Side-Chain Swaps in a Minibinder for a DinB Superfamily Protein

The starting design is a helical minibinder of 63 residues that rests its first and third helices against a DinB superfamily protein from Bacteroidota. All structures and binding outcomes described here are computed, not measured.

Target sequence: MQSQIENVKRTRIFLLDLVKDLTVAELNEVPEGFNNNIIWNLGHLVWAQQGICYLRAGMEPKVDASLLTPFRSGTKPEGLIDEPAIAVIKQALLSTIDQLEQDYAASIWQQYTAWTTRYGVELKSIEDALNFLLYHEGMHAGYIMALKRIVKPALVAG

Starting design: QPSEAEKEFQAALRHFKAILAMLGLDDGNSGGDLSLVSPDEFELIVKAYKKVIKLYIKYVKSQ

Modelled complex:
Amino acid sequence: MQSQIENVKRTRIFLLDLVKDLTVAELNEVPEGFNNNIIWNLGHLVWAQQGICYLRAGMEPKVDASLLTPFRSGTKPEGLIDEPAIAVIKQALLSTIDQLEQDYAASIWQQYTAWTTRYGVELKSIEDALNFLLYHEGMHAGYIMALKRIVKPALVAG
Amino acid sequence: QPSEAEKEFQAALRHFKAILAMLGLDDGNSGGDLSLVSPDEFELIVKAYKKVIKLYIKYVKSQ
């Protein structure tokens, strides 16, 4: 399980580096044919990890739940996410995985309510949740990479 | 200083409220319409609410 958590952390670090050169406008852009943007997907990763690892285990989230509501499954951007809010999301991307690593090492999970994700994957334990989390992070990482190619296309060698 | 029973009850209540907040159900915007909540999300809400009730009763009996 430590390798799964480390890989999630590596993916989050990769994503933060990937988006570090994007402006507020680029993070908020909803390209034609898309229903959301890069900042929504970053917030959604925080929302999903807190739900999957803590709420489903009968625990409070480690981030203010009202902060994450705009990014729950089935939502879409409804306004500009400003620079202070972006900073909060970016900080939470790392701090939530650091907390997950500490909590797993401390063996805090006493229960996990079994449930089936919208992708048909049944989660019966924190270990199942961690395996699924890595998969979910990878899906959104790929989606963010695709969005970035549209909002900030690479320069042609000049 | 709150008792252990009160601490358990308050933690369960905070957990329940956090579920509602993360599902967008804590401010009346959704109106509590079941068509907006998936079956697994509804089960999560119900289980959390039952725990709040159980721990409230335990707390009251401990007074």

On the binder's first helix, Arg14 forms a salt bridge with target Glu60, while His15 hydrogen-bonds to the backbone of target Leu55 and lies against Leu55, Gly58, Met59 and Glu60. Binder Ala18, Ile19, Ala21 and Met22 cover a largely nonpolar surface made of target Trp47, Leu55, Pro61 and Ala65. On the third helix, binder Asp40 and Leu44 meet target Arg56, and Lys47 touches target Thr113.

Each candidate is compared with the parent sequence, the best design so far. Its swaps are carried forward only if it improves on that parent.

With H15N and V37I, the first candidate is predicted to bind much more loosely. The model cannot place it reliably on the target. Binder Val37 is a loop residue with no lasting contact, so suspicion falls on the shortening of His15 beside target Leu55, although the pair does not separate the two effects.

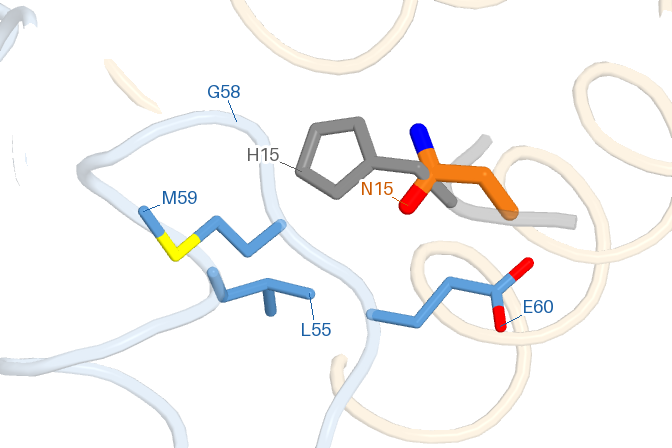
H15N near target Leu55, Gly58, Met59 and Glu60, with the old side chain in gray, the new one in orange and target residues in blue. Dashes in these pictures mark polar contacts in a single prediction; the description keeps to bonds found in a majority of the models.

For I19F with A21E, the model expects binding to fall sharply. No dependable complex emerges. In the parent, binder Ile19 leans on target Leu55 and Ala21 on target Ala65. An aromatic ring could crowd the first site, and a carboxylate could be a poor neighbor for the methyl group at the second.

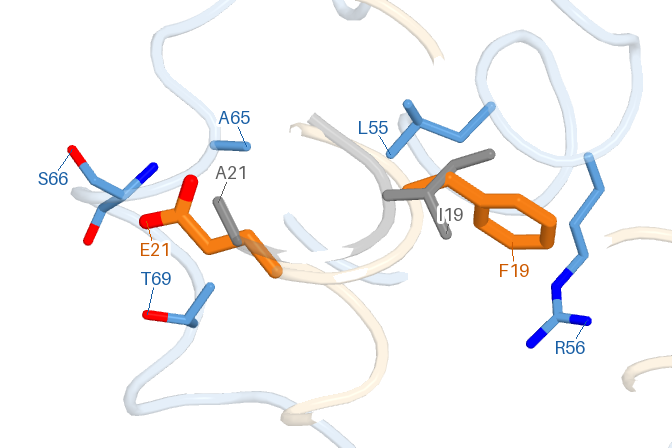
A21E and I19F with target Leu55, Arg56, Ala65, Ser66 and Thr69.

The predicted outcome for H15Q is a loss. Glutamine keeps the hydrogen bond to the backbone of target Leu55 and adds one to that of Met59, but no longer lies against Leu55 or Glu60. Binder Ala21 also loses touch with target Ala65. Histidine's flat ring seems to supply a fit that a flexible amide does not.

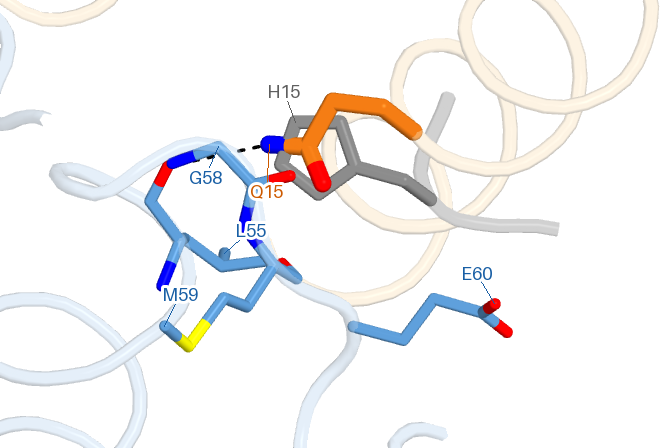
H15Q beside target Leu55, Gly58, Met59 and Glu60.

For the candidate with R14I and L44Y, computed binding strength shrinks greatly. Its position on the target is uncertain. Isoleucine cannot reproduce the salt bridge from binder Arg14 to target Glu60, and tyrosine needs more room than Leu44 occupies against target Arg56. Either change could be responsible.

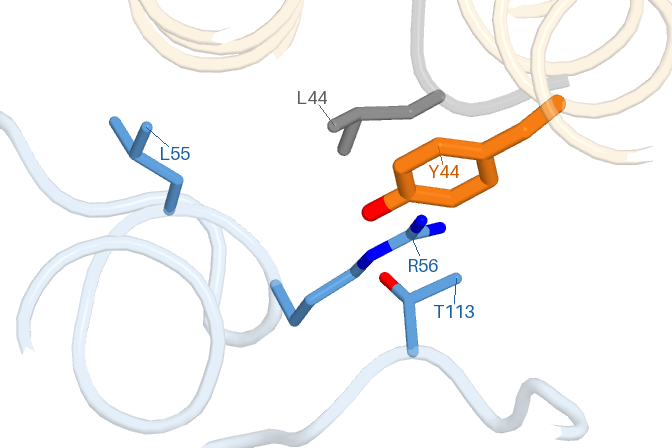
L44Y near target Leu55, Arg56 and Thr113.

Between the parent sequence and the candidate with R14E and K51E, the better predicted binder is the parent, by far. The candidate has no convincing docked structure. Binder Lys51 only grazes target Gly58 and Gln111, whereas reversing the charge at position 14 would set one carboxylate against another at target Glu60. That repulsion is a plausible cause, though it is not tested alone.

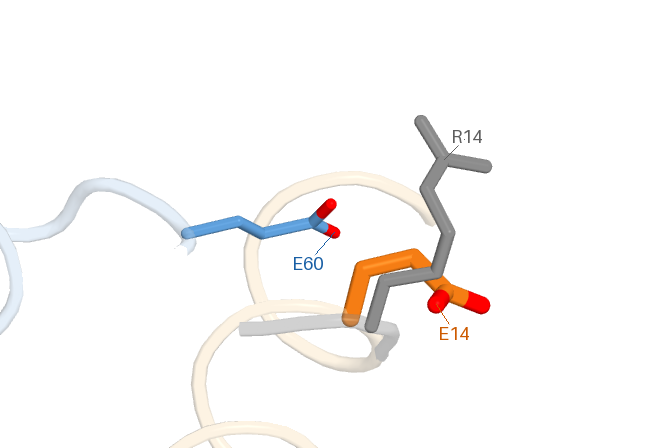
R14E and target Glu60.

The K51R candidate outperforms the parent sequence in the prediction. Binder Arg51 keeps the positive charge but gives up even the lysine's faint touch on target Gly58 and Gln111, so the contacts do not explain the gain. K51R joins the parent sequence.

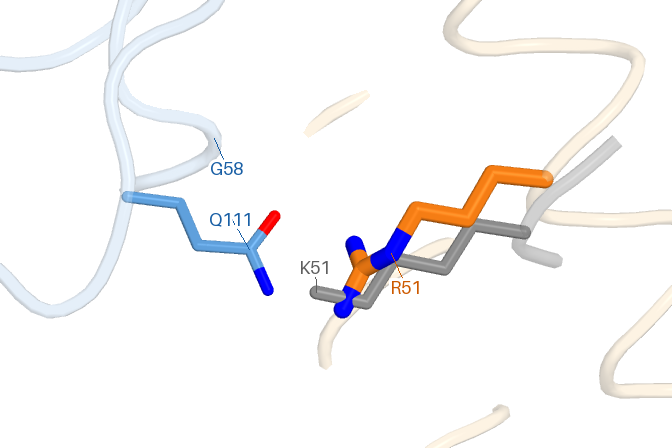
K51R with target Gly58 and Gln111.

With L44E, the binder is expected to hold the target far more loosely. The model finds no trustworthy arrangement for the two. A glutamate near target Arg56 might look attractive, but arginine also has a hydrocarbon stem, and binder Leu44 may serve as a nonpolar cover for it. A nearby opposite charge does not guarantee a useful salt bridge.

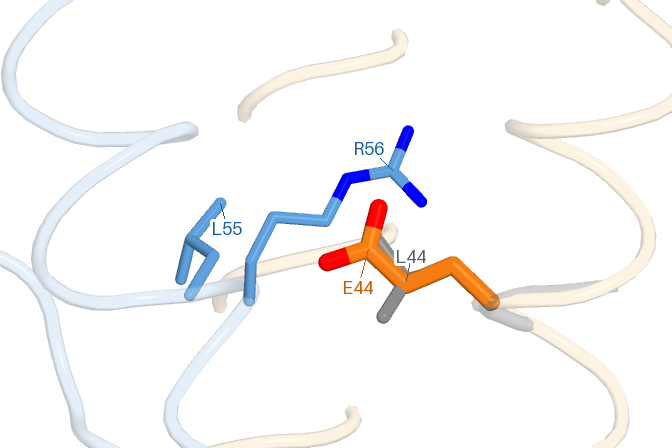
L44E, laid onto the earlier design's pose, near target Leu55 and Arg56.

For R14K with M22I, the model expects binding to fall. Binder Lys14 only brushes target Glu60, and the salt bridge is gone. Binder Ile22 still meets target Leu55, Ala65 and Leu68, but leaves Trp47, and its backbone hydrogen bond moves from Trp47 to Thr69.

The change spreads along the interface. Binder His15 and Ile19 stop resting on target Leu55, and Ala18 leaves target Pro61. In exchange, binder Leu23 lies against target Arg72, Glu41 forms a salt bridge with that arginine, and Leu44 reaches target Leu55. The binder appears to settle differently, and the new contacts apparently fail to repay the old.

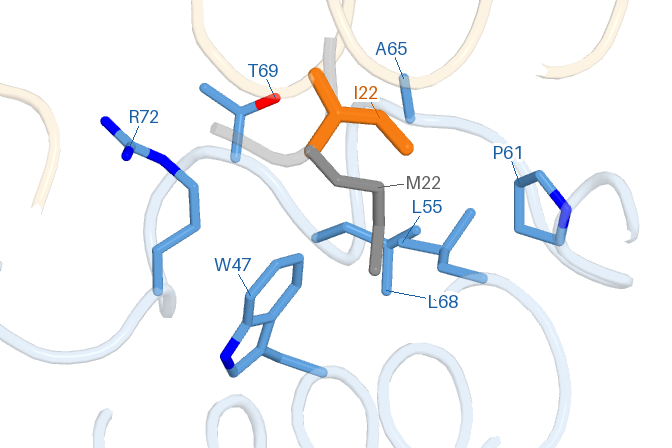
M22I among target Trp47, Leu55, Pro61, Ala65, Leu68, Thr69 and Arg72.

The computed outcome for M22L is a large loss. Like methionine, leucine touches target Trp47, Leu55, Ala65 and Leu68 and keeps the backbone hydrogen bond to Trp47, so the contacts alone give no explanation. Possibly the slender, flexible methionine fits this hollow in a way that a branched side chain cannot.

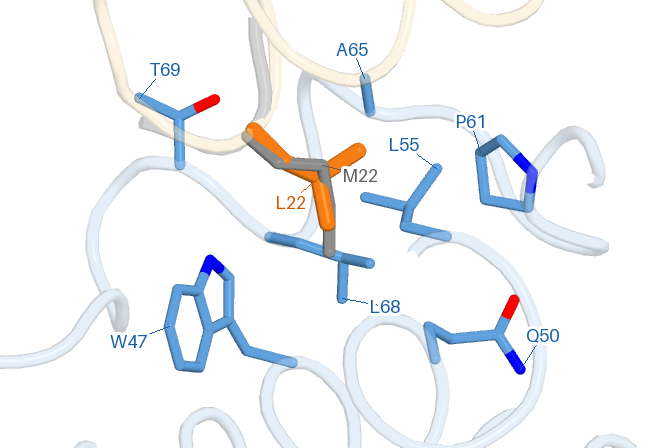
M22L surrounded by target Trp47, Leu55, Pro61, Ala65, Leu68 and Thr69.

For the candidate with G24E and G31K, predicted binding strength drops steeply. Binder Glu24 rests on target Thr69, which the glycine only skimmed, while position 31 stays clear of the target. Binder Leu23, Leu36 and Glu41 gain interactions with target Arg72, but the backbone hydrogen bonds from binder Ala21 to target Thr69 and from Met22 to target Trp47 disappear. Glycine allows backbone angles that other residues resist, so either swap may distort the chain after the first helix.

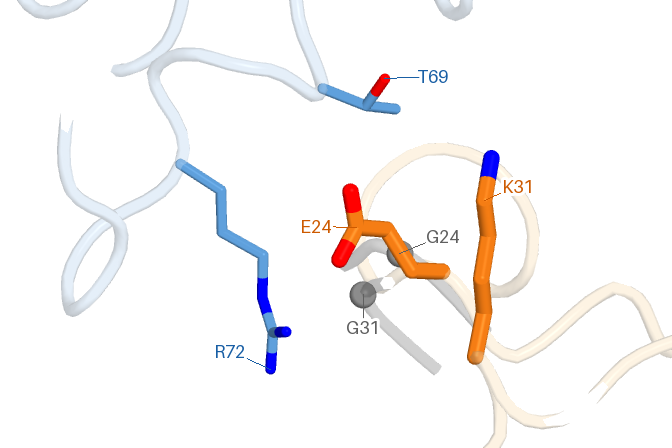
G24E and G31K, with target Thr69 and Arg72.

Of the parent sequence and the candidate with M22E and K47R, the model strongly prefers the parent. It cannot seat the candidate with any certainty. Arginine preserves the charge of binder Lys47 beside target Thr113, but Glu22 would put a carboxylate among target Trp47, Leu55 and Leu68. The cost of burying that charge is the likelier problem.

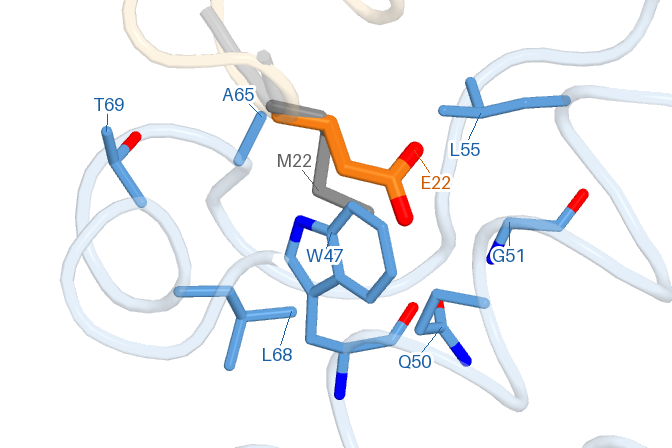
M22E, laid onto the earlier design's pose, among target Trp47, Leu55, Ala65 and Leu68.

The candidate with L23V and E41K is predicted to underperform the parent sequence badly. No reliable binding geometry is found. Valine is less suited to a helix than leucine and may disturb the backbone hydrogen bond from binder position 23 to target Arg72. Binder Glu41 only lightly touches target Trp47, Arg56 and Ser73, but a lysine there would bring positive charge toward the target's arginines.

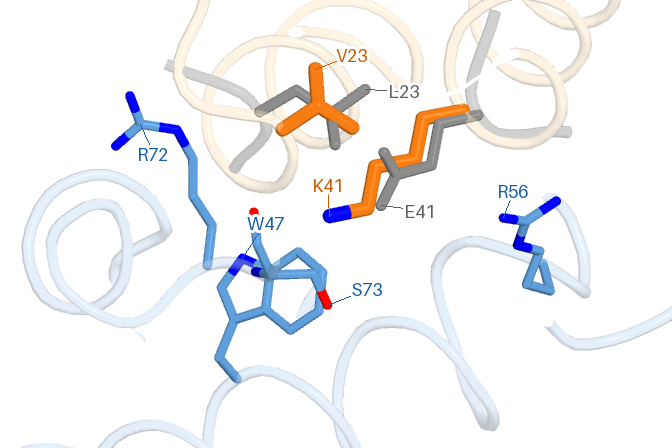
E41K and L23V, laid onto the earlier design's pose, with target Trp47, Arg56, Arg72 and Ser73.

With H15N alone, the binder is modelled to bind much more loosely. Asparagine stays against target Gly58 and Met59 and hydrogen-bonds to the Met59 backbone, but loses both the packing and the hydrogen bond at Leu55. It seems too short to do the histidine's job, which could also account for the earlier result with V37I.

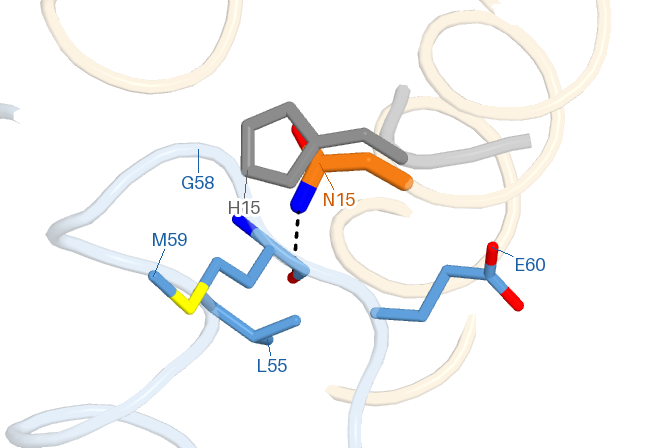
H15N beside target Leu55, Gly58, Met59 and Glu60.

For A21T with D33N, the model expects binding to rise. Binder Thr21 retains the contact with target Ala65 and the backbone hydrogen bond to Thr69, and extends to Ser66. Its small, partly polar side chain plausibly suits this alanine and serine surface. Binder Asn33 removes a negative charge but, like the aspartate, has no stable contact with the target. The credit belongs to the pair, and both swaps enter the parent sequence.

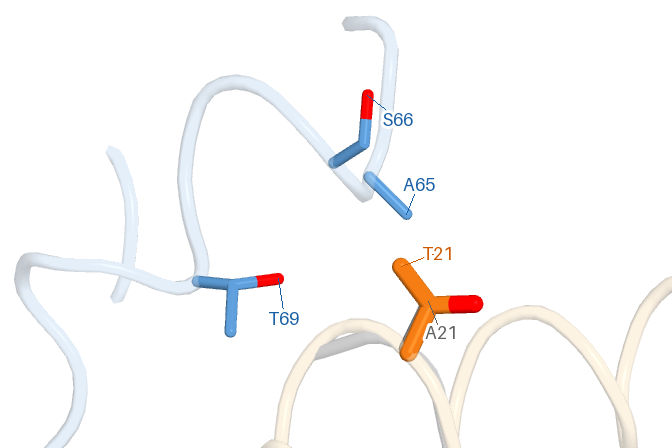
A21T against target Ala65, Ser66 and Thr69.

The predicted outcome for H15Q in this updated parent is a heavy loss. Glutamine hydrogen-bonds to the backbone of target Leu55 and touches Gly58, Met59 and Glu60, yet again fails to rest against Leu55. The penalty is greater than before, and the result again suggests that the hydrogen bond is not enough without the ring.

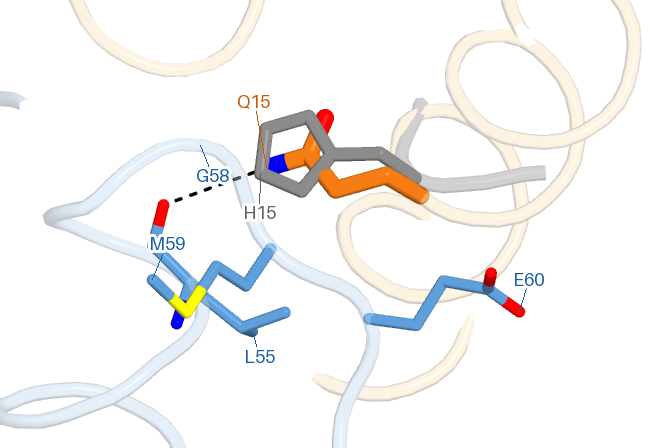
H15Q with target Leu55, Gly58, Met59 and Glu60.

For the candidate with H15F and M22E, expected binding strength shrinks drastically. The model offers no credible complex. Phenylalanine supplies a ring but cannot hydrogen-bond through its side chain to target Leu55, and glutamate again brings charge into the nonpolar hollow beside target Trp47. The pairing leaves the effect of phenylalanine alone unknown.

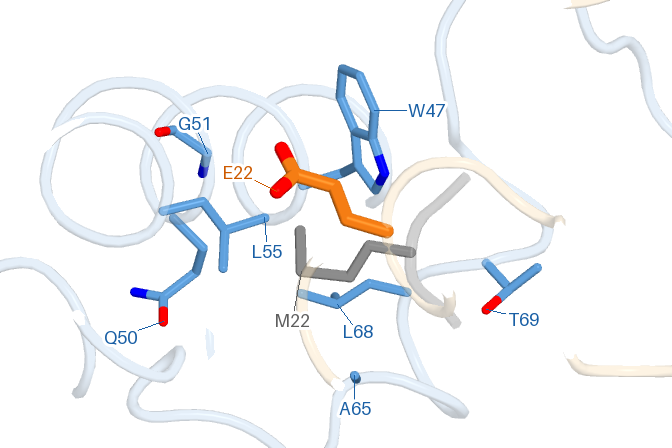
M22E, laid onto the earlier design's pose, near target Trp47, Leu55, Ala65 and Leu68.

Between the parent sequence and the candidate with E41R and L44Y, the parent is the far better predicted binder. The candidate's placement is unresolved. Both binder positions lie near target Arg56, so Arg41 may be repelled while Tyr44 may crowd the space that leucine fills.

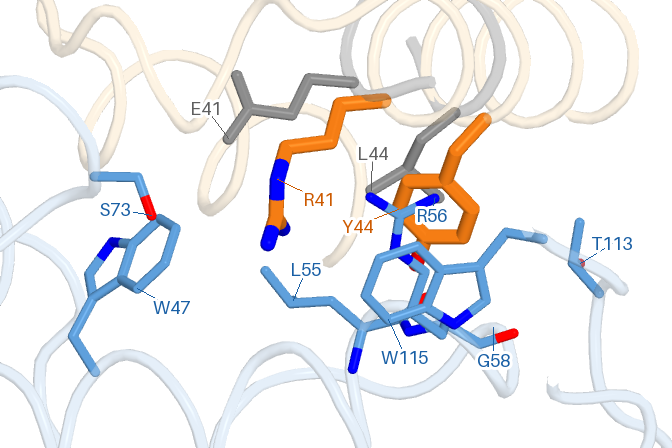
E41R and L44Y, laid onto the earlier design's pose, near target Trp47, Leu55, Arg56 and Ser73.

The candidate with D40E and E41R falls well short of the parent sequence in the calculation. It too lacks a dependable bound structure. In this parent, binder Asp40 makes a salt bridge and a backbone hydrogen bond with target Arg56 and lies against Trp115. The longer glutamate may upset that geometry, although every candidate with a positive charge at position 41 has fared poorly, always with a second swap present.

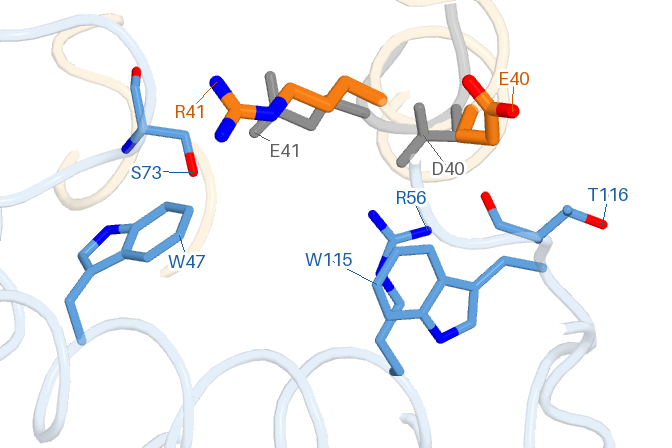
D40E and E41R, laid onto the earlier design's pose, with target Trp47, Arg56, Ser73 and Trp115.

With D40S and F42K, the binder is predicted to bind more tightly. Binder Ser40 gives up the salt bridge to target Arg56 and the contact with Trp115, but keeps the backbone hydrogen bond and adds one from its hydroxyl to Arg56. Binder Leu36 now rests on target Gly74. Position 42 makes no sustained contact as either phenylalanine or lysine, so any effect there is probably indirect. A negative charge at position 40 appears dispensable, though neither swap can claim the gain alone. Both are kept.

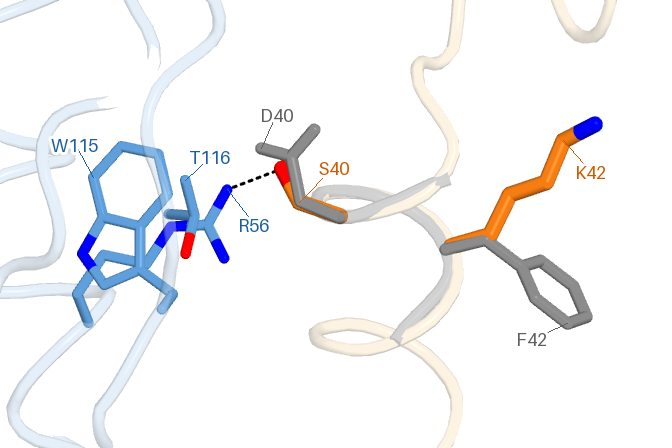
D40S and F42K, with target Arg56, Trp115 and Thr116.

The best design overall carries A21T, D33N, D40S, F42K and K51R. It is predicted to bind far better than the starting design, and its interface is modelled with confidence.

Final design: QPSEAEKEFQAALRHFKAILTMLGLDDGNSGGNLSLVSPSEKELIVKAYKRVIKLYIKYVKSQ

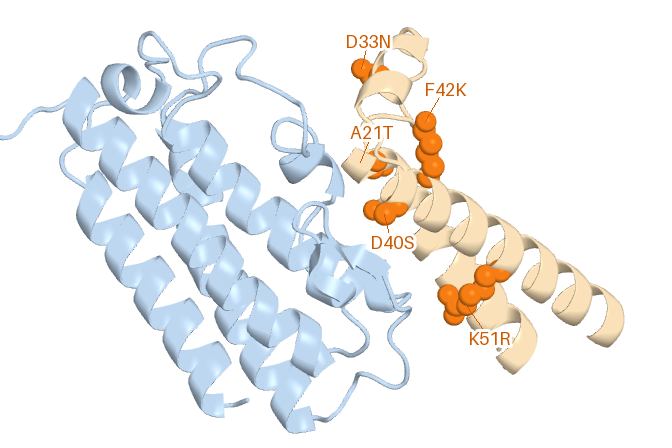
The whole final complex, with the target in pale blue, the binder in pale orange and side chains that differ from the start as orange spheres.

The predictions favor a binder whose first helix closely fits the surface around target Leu55. The clearest preferences are histidine at binder position 15, which both packs and hydrogen-bonds there, and methionine at 22, in the hollow lined by target Trp47, Leu55, Pro61, Ala65 and Leu68. Around them, the best design keeps Arg14 for target Glu60, nonpolar Ala18 and Ile19, a small threonine at 21, and backbone hydrogen bonds to target Trp47, Thr69 and Arg72. Facing target Arg56, the predictions favor leucine at binder position 44 and accept a small hydrogen-bonding residue at 40. Arginine is preferred at 51, for reasons the contacts do not reveal.

The single swaps argue against amides at binder position 15, leucine at 22 and glutamate at 44. The paired swaps suggest, less firmly, avoiding the loss of Arg14, bulk or charge in place of Ile19 and Ala21, isoleucine or glutamate at 22, positive charge at 41, tyrosine at 44, and replacement of the glycines at 24 and 31.